Researcher: The target is an HTH cro/C1-type domain-containing protein.

Target sequence: MTDQPINQRFASVWDALEATPQEAANMRLRAKLMLELGKTVQAWGVSQKEAAKRLNISQPRLNDVLSGKINKFSLDALVNLSEAAQLGVDIHFDASGPHPLAPA

Starting minibinder sequence: SEEEEGALDEEERRMFRRYARTLERIYRDYKRVVESGELNSELARRVVEQLERILDDLKNIGDPAARARFWKDLLLLSKLQEELAEEERRRQ

Structure prediction before any mutation:
Amino acid sequence: MTDQPINQRFASVWDALEATPQEAANMRLRAKLMLELGKTVQAWGVSQKEAAKRLNISQPRLNDVLSGKINKFSLDALVNLSEAAQLGVDIHFDASGPHPLAPA
Amino acid sequence: SEEEEGALDEEERRMFRRYARTLERIYRDYKRVVESGELNSELARRVVEQLERILDDLKNIGDPAARARFWKDLLLLSKLQEELAEEERRRQ
């Protein structure tokens, strides 16, 4: 029978969806960048034609971003697009410790 | 162009089918625990509701709007899972 606390019975959704922690982290970051980029483009309040021009990409490429075609973009490509959109992407690390495991 | 604009390619379709199987299993497990009363909290009900939203997005994954929302809904689920885990630790 299962007596485990609920937090031990259910893995993070990202770890359940990807085969490795590395793939899970990559997908999560790409999703975050793609959403923020889409939000920023929409906030410009301009046509997709004008938005694509600002980003120096084609309209079909922009449509891929806005329609969630995440597999068409590497993390590198999304970082470059975020810079073109002037998003000010920054990376933060959890500095509390390299591994806050509770084994002790 | 045959009317394939906006269509998912084979790799994308395979990924979303895999995701759907996994998320349906996760949904069933959470729903069972909530319906049995083993987990009785507002956050747990929100997790179940969020999974229903995600599964609806997946049913319509050919629609560009549903694809964009799927990623947002998945990020929100991840946050709710963290909040639920925290709540459960305090209850113990």

Modeller: Every structure and every effect on binding here is a computed prediction, not a measurement.

Researcher: The first step changes binder Leu74 to Arg. Might this variant be expected to bind more poorly?

Modeller: Yes, far poorer binding is expected. Leu74, on helix 3, rests against target Val13, Trp14 and Leu17, and with Arg the binder cannot be placed reliably. That hydrophobic patch probably resists a buried charge. The starting design remains the baseline.

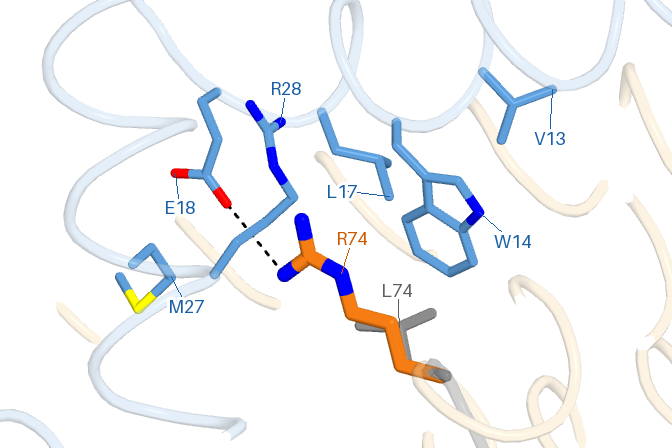
Binder Leu74 to Arg near target Val13, Trp14 and Leu17, with the old side chain gray, the new one orange and target residues blue. Only one of the repeated predictions is pictured each time, with dashes for its possible hydrogen bonds; the discussion ignores those that don't recur across predictions.

Researcher: Which way does binding move with binder Leu23 to Arg plus Leu77 to Met?

Modeller: Downward, by prediction. On helix 1, Arg23 gives up leucine's contact with target Leu17, while Met77 on helix 3 still meets target Val13. The binder shifts, and its Tyr19 loses a hydrogen bond to target Glu18. Disturbed helix 1 packing is a plausible cause, but either edit could contribute.

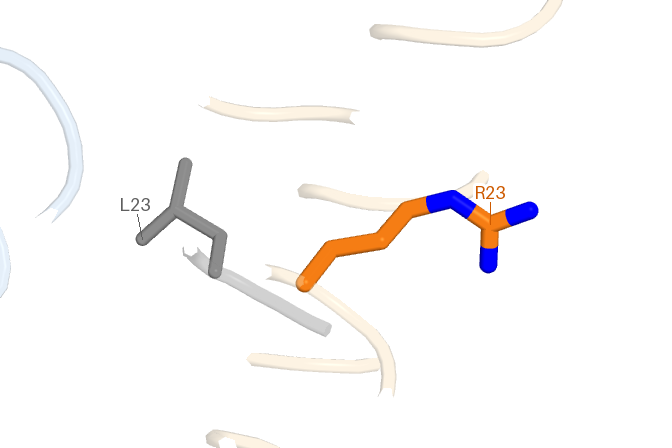
Binder Leu23 to Arg, with the old binder laid onto the new pose.

Researcher: How does binder Tyr19 to Ala stack up against the baseline?

Modeller: Behind it in predicted binding. The helix 1 tyrosine lies against target Leu17 and hydrogen-bonds to Glu18, whereas alanine only grazes target Ala16 and Leu17. Binder Thr22 and Leu23 also lose hold of Leu17, suggesting that the ring supports its neighbours.

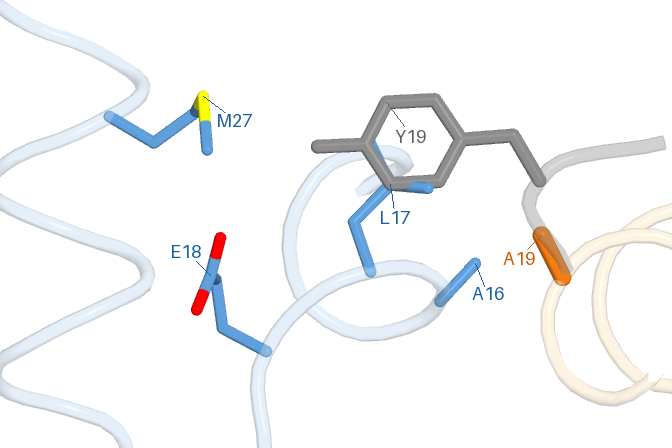
Binder Tyr19 to Ala near target Ala16, Leu17 and Glu18.

Researcher: Is binder Arg67 to Lys likely to gain or lose affinity?

Modeller: Likely neither; predicted affinity holds. This helix 3 position loses its hydrogen bond to the backbone of target Ser67, while a shift brings binder Leu75 against target Met34 and Ile70. The bond may be dispensable, or the new packing may compensate. Arg67 stays.

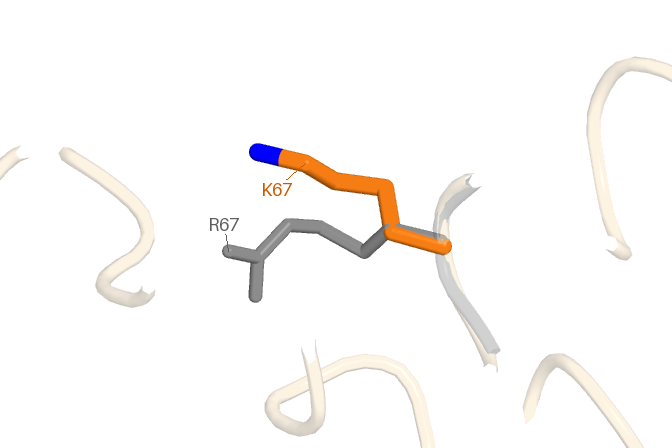
Binder Arg67 to Lys, with the old binder laid onto the new pose.

Researcher: Would binder Lys79 to Glu be a gain or a loss?

Modeller: A predicted gain. Lys79, on helix 3, has no lasting partner, but Glu79 touches target Leu35 and forms a salt bridge with target Lys39. Reversing the charge probably suits that positive neighbour. The binder also shifts, adding contacts from its Leu75 to target Met34, Gly68 and Ile70. This becomes the baseline.

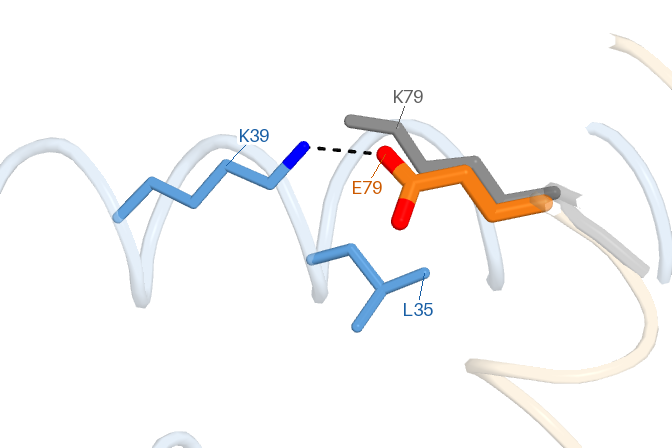
Overlay of binder Lys79 to Glu near target Leu35 and Lys39.

Researcher: Does changing binder Glu82 to Phe make binding stronger than the baseline's?

Modeller: No, it is modelled as equivalent. Helix 3 loses a salt bridge to target Lys32, and the ring finds no stable partner. In the shifted pose, binder Ala7 and Glu12 engage target Lys69, perhaps offsetting the loss. The edit is not kept.

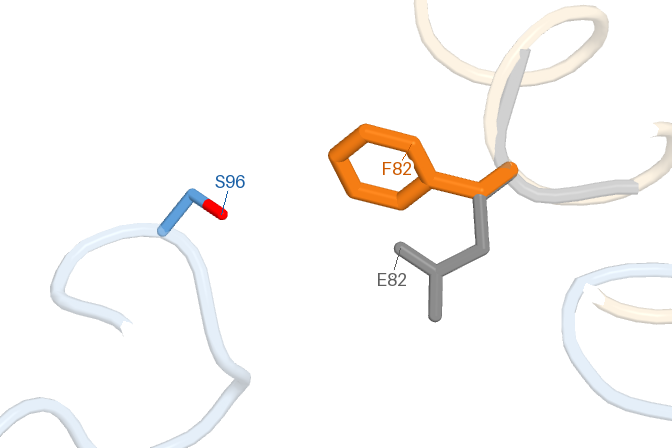
Overlay of binder Glu82 to Phe near target Ser96.

Researcher: Might binder Val33 to Glu together with Leu39 to Pro weaken binding?

Modeller: Yes, poorer binding is expected. Position 33 on helix 1 lets go of target Phe10, and position 39 in the following loop lets go of target Ile6. The salt bridge from binder Glu38 to target Arg9 also breaks. Glutamate may suit the nonpolar surface badly and proline may constrain the loop, but this step cannot separate them.

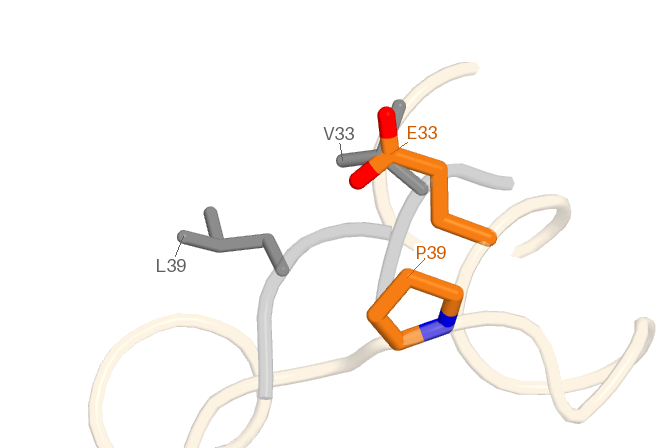
Binder Val33 to Glu and Leu39 to Pro, with the old binder laid onto the new pose.

Researcher: For binder Ser78 to Leu, what is the direction of any change?

Modeller: Downward: computed binding deteriorates. Serine, on helix 3, hydrogen-bonds to target Trp14. Leucine touches target Trp14 and Arg28 but cannot make that bond, and the binder moves. A small polar side chain seems to fit better here.

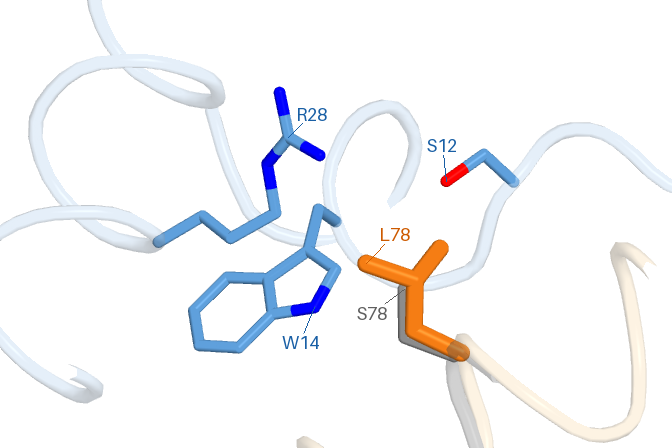
Overlay of binder Ser78 to Leu near target Ser12, Trp14 and Arg28.

Researcher: How does binder Trp71 to Ala compare with the baseline?

Modeller: It is predicted to fall behind. The helix 3 tryptophan lies against target Ile70 and Asn71. Alanine reaches target Ala31 and Ile70 in an altered pose, but binder Leu74 loses target Val13, and binder Leu75 loses target Met34 and Gly68. The large ring probably helps seat the helix.

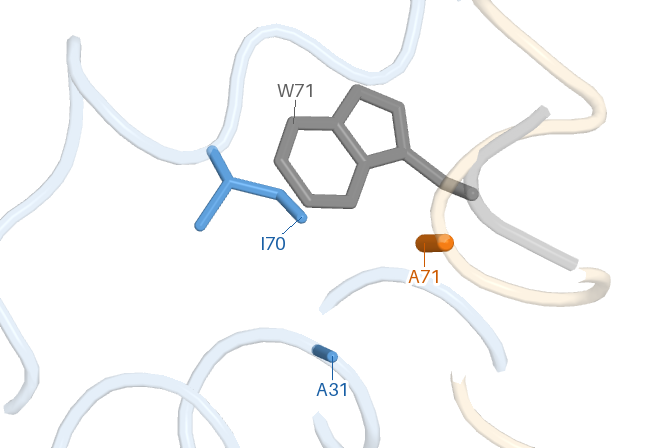
Overlay of binder Trp71 to Ala near target Ala31 and Ile70.

Researcher: Is binder Tyr19 to Ala with Trp71 to Phe likely to gain or lose affinity?

Modeller: It is predicted to lose a great deal. Ala19 touches target Ala16 in place of Leu17 and Glu18, and Phe71 keeps target Ile70 but not Asn71. Shrinking both side chains may loosen both helices, though the cost of Phe71 alone is unknown.

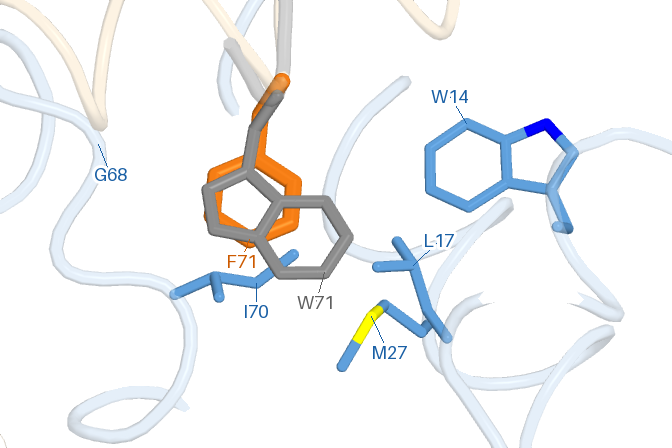
Overlay of binder Trp71 to Phe near target Trp14, Met27 and Ile70.

Researcher: Would binder Leu74 to Phe be a gain or a loss?

Modeller: A predicted loss. The ring meets the same target residues, Val13, Trp14 and Leu17, but binder Leu75 loses target Ile70, and binder Glu79 loses its bridge to target Lys39. Taken with the Arg result, this suggests that the site needs leucine's shape as well as its hydrophobicity.

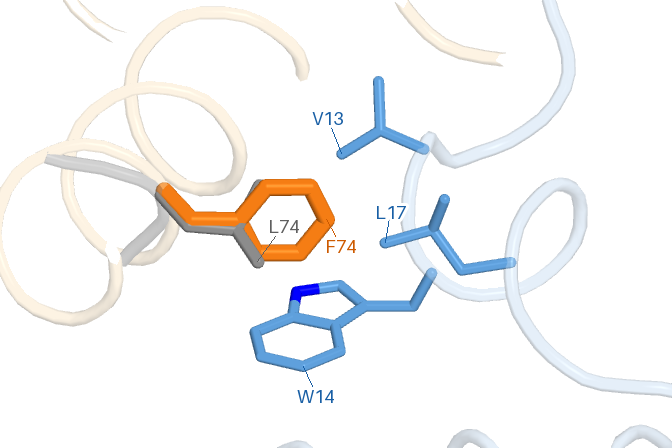
Overlay of binder Leu74 to Phe near target Val13, Trp14 and Leu17.

Researcher: Does binder Leu39 to Lys give stronger binding?

Modeller: No, the prediction is about level, so Leu39 stays. The loop trades its packing against target Ile6 for a faint brush with Pro5 and Phe10, and binder Glu38 loses target Arg9. Those contacts seem dispensable, so their loss alone probably does not explain the earlier result with Glu33 and Pro39.

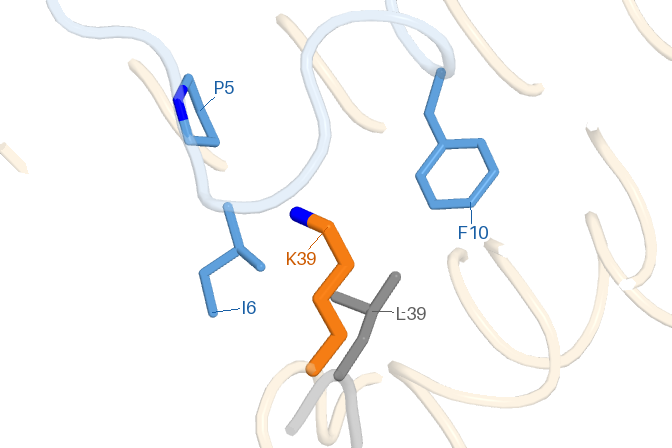
Binder Leu39 to Lys near target Pro5, Ile6 and Phe10.

Researcher: Might binder Val33 to Ala plus Glu82 to Gln be expected to bind more poorly?

Modeller: No, it is expected to bind better. Ala33 leaves target Phe10 and just skims Arg9, while Gln82 gives up the bridge to target Lys32. As the binder resettles, its Asp29 pairs with target Arg9, and its Ala7 and Glu12 engage target Lys69. The new pose may explain the gain, but neither edit can be credited alone. Both enter the baseline.

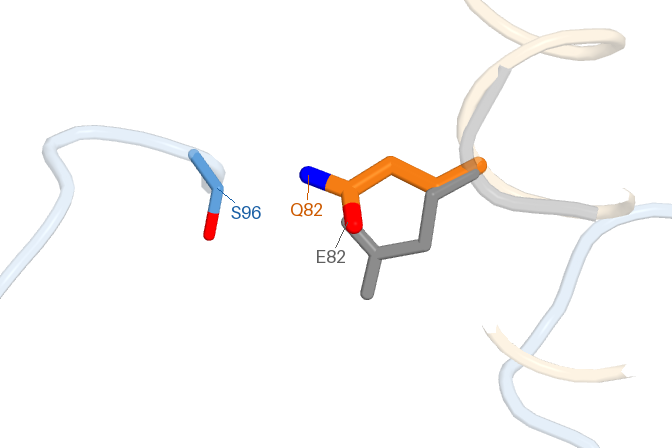
Overlay of binder Glu82 to Gln near target Ser96.

Researcher: On this baseline, which way does binder Tyr19 to Ala move binding?

Modeller: Sharply downward, by prediction. The bond to target Glu18 disappears again, and binder Thr22 and Leu23 come away from target Leu17. This time the pose also shifts and binder Asp29 loses target Arg9, which may explain the larger penalty.

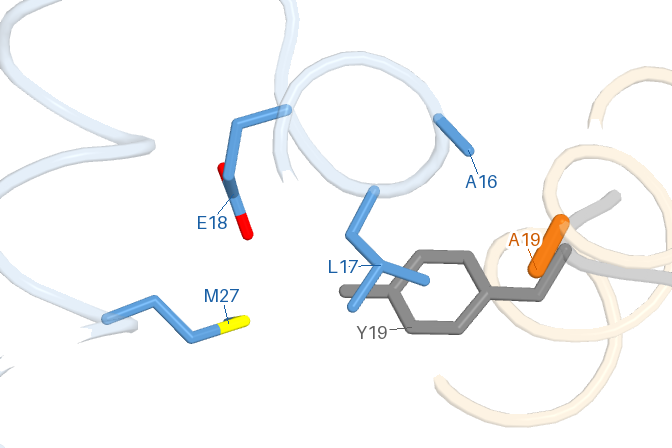
Binder Tyr19 to Ala near target Ala16, Leu17 and Glu18.

Researcher: Where does binder Gln81 to Asn stand against the baseline?

Modeller: Roughly level in computed binding. The shorter amide on helix 3 keeps the hydrogen bond to the backbone of target Ala11, and touches target Val13 instead of bonding to it. Binder Leu74 loses Val13, yet either amide appears adequate. Gln81 stays.

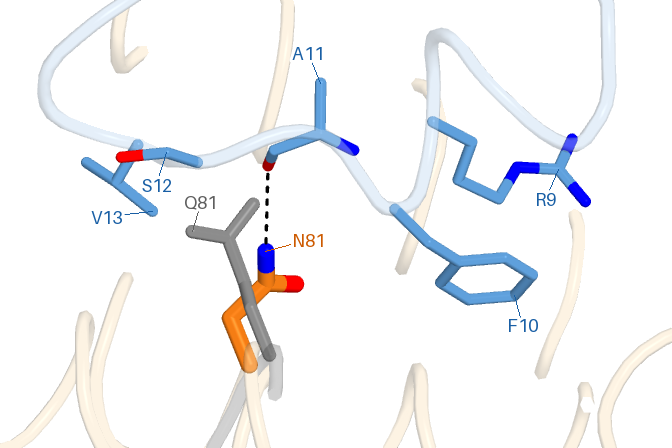
Binder Gln81 to Asn near target Ala11, Ser12 and Val13.

Researcher: Is binder Leu8 to Asp likely to gain or lose affinity?

Modeller: It is predicted to gain. Leu8, early in helix 1, hardly reaches target Lys69, and Asp8 has no consistent contact. However, binder Asp9 gains a salt bridge to Lys69 as binder Ala7 loses its backbone bond there. Extra negative charge near that lysine may help indirectly. Asp8 joins the baseline.

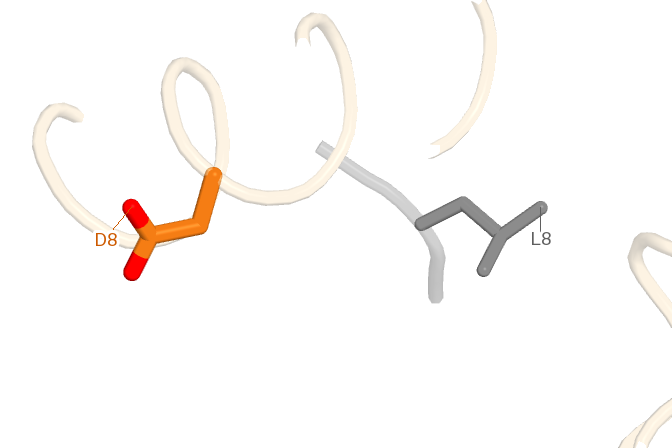
Binder Leu8 to Asp, with the old binder laid onto the new pose.

Researcher: Would binder Leu77 to Tyr be a gain or a loss?

Modeller: A large predicted loss. Tyrosine still meets target Val13, but binder Asp9 and Glu12 lose their bridges to target Lys69, and binder Arg67 loses its bond to target Ser67. The bulkier ring may disturb how the helices sit, with effects far from the edit.

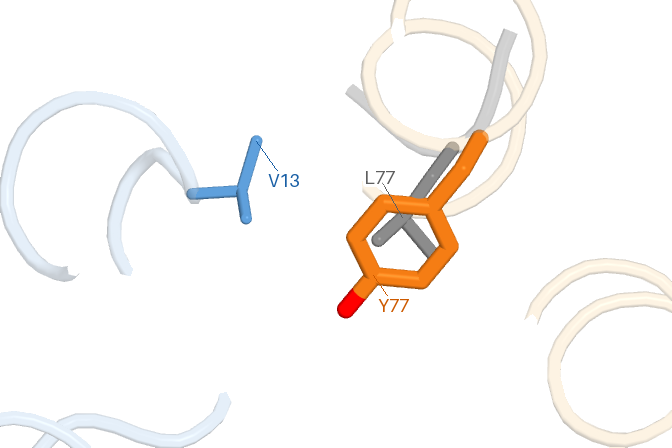
Binder Leu77 to Tyr near target Val13.

Researcher: Does binder Tyr19 to Trp bind more strongly than the baseline?

Modeller: No, it is modelled as weaker. Tryptophan lies against target Leu17 and Met27 and bonds to the backbone of Leu17, but the bond to target Glu18 is gone. Since alanine also fares worse, tyrosine's combination of ring and hydroxyl probably matters more than bulk.

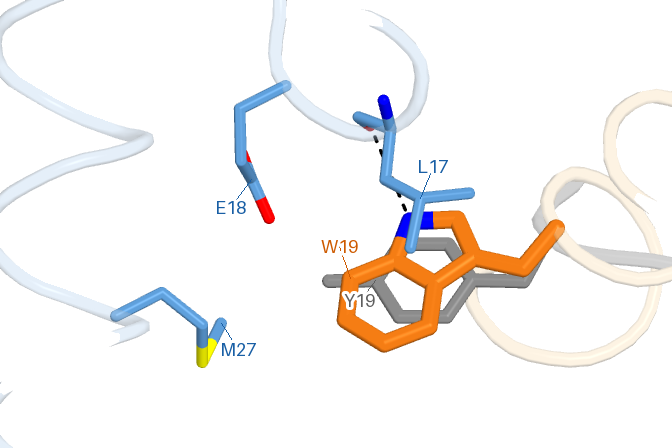
Binder Tyr19 to Trp near target Leu17, Glu18 and Met27.

Researcher: Might binder Ala68 to Val be expected to weaken binding?

Modeller: No, better binding is predicted. Both side chains touch target Ser67 from helix 3. With valine, binder Trp71 takes over target Leu35 from binder Lys72 and Leu75, and binder Gln81 gains target Ser12. A snugger fit is possible, though the contacts do not clearly explain the gain. Val68 is kept.

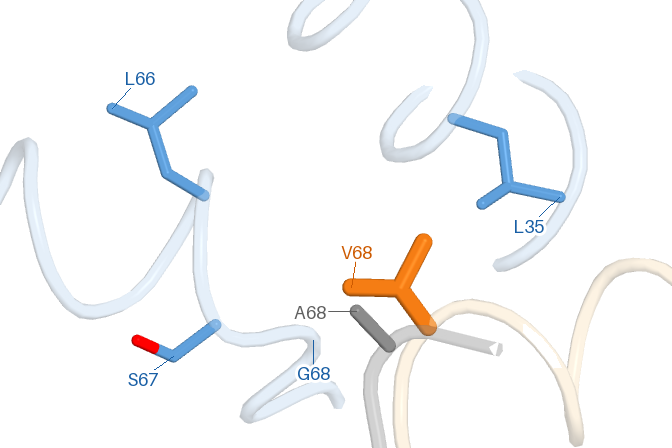
Binder Ala68 to Val near target Leu35, Leu66, Ser67 and Gly68.

Researcher: Which design comes out best overall?

Modeller: The one carrying binder Leu8 to Asp, Val33 to Ala, Ala68 to Val, Lys79 to Glu and Glu82 to Gln. It is predicted to bind far better than the start, with a confidently modelled interface.

Final sequence: SEEEEGADDEEERRMFRRYARTLERIYRDYKRAVESGELNSELARRVVEQLERILDDLKNIGDPAARVRFWKDLLLLSELQQELAEEERRRQ

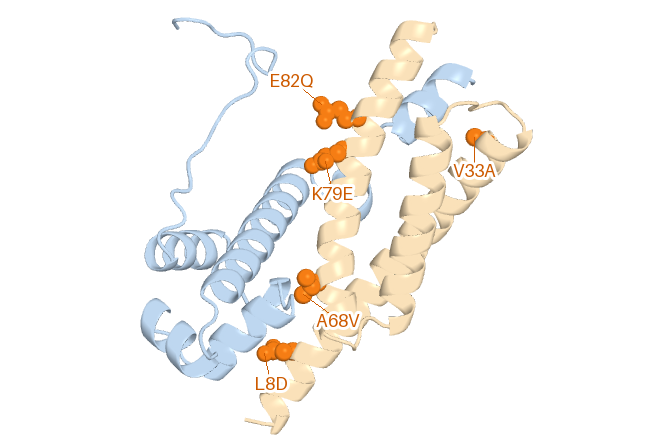
The final complex, with the target pale blue, the binder pale orange and side chains that differ from the start as orange spheres.

Researcher: What does this target want from a binder?

Modeller: The predictions favor a closely fitted hydrophobic centre. Binder Leu74 covers target Val13, Trp14 and Leu17, with binder Leu75 and Leu77 alongside. The large ring of binder Trp71 spreads across target residues including Met27, Ala31 and Ile70. On helix 1, binder Tyr19, Thr22 and Leu23 gather around target Leu17, and the tyrosine bonds to target Glu18.

Around that centre, they favor a small hydrogen-bonding side chain at binder position 78 for target Trp14, an amide at 81 for the target backbone, and valine at 68. Acidic residues suit binder position 79, near target Lys39, and the start of helix 1, near target Lys69. Binder positions 39, 67 and 82 tolerate some change.

They disfavor Arg or Phe at binder position 74, Tyr at 77, Leu at 78, Ala at 71, and Ala or Trp at 19. Charges at 23 and 33 are also suspect, though they appear only in paired edits. At the centre, matching shape and keeping hydrogen bonds appear to count for more than adding bulk.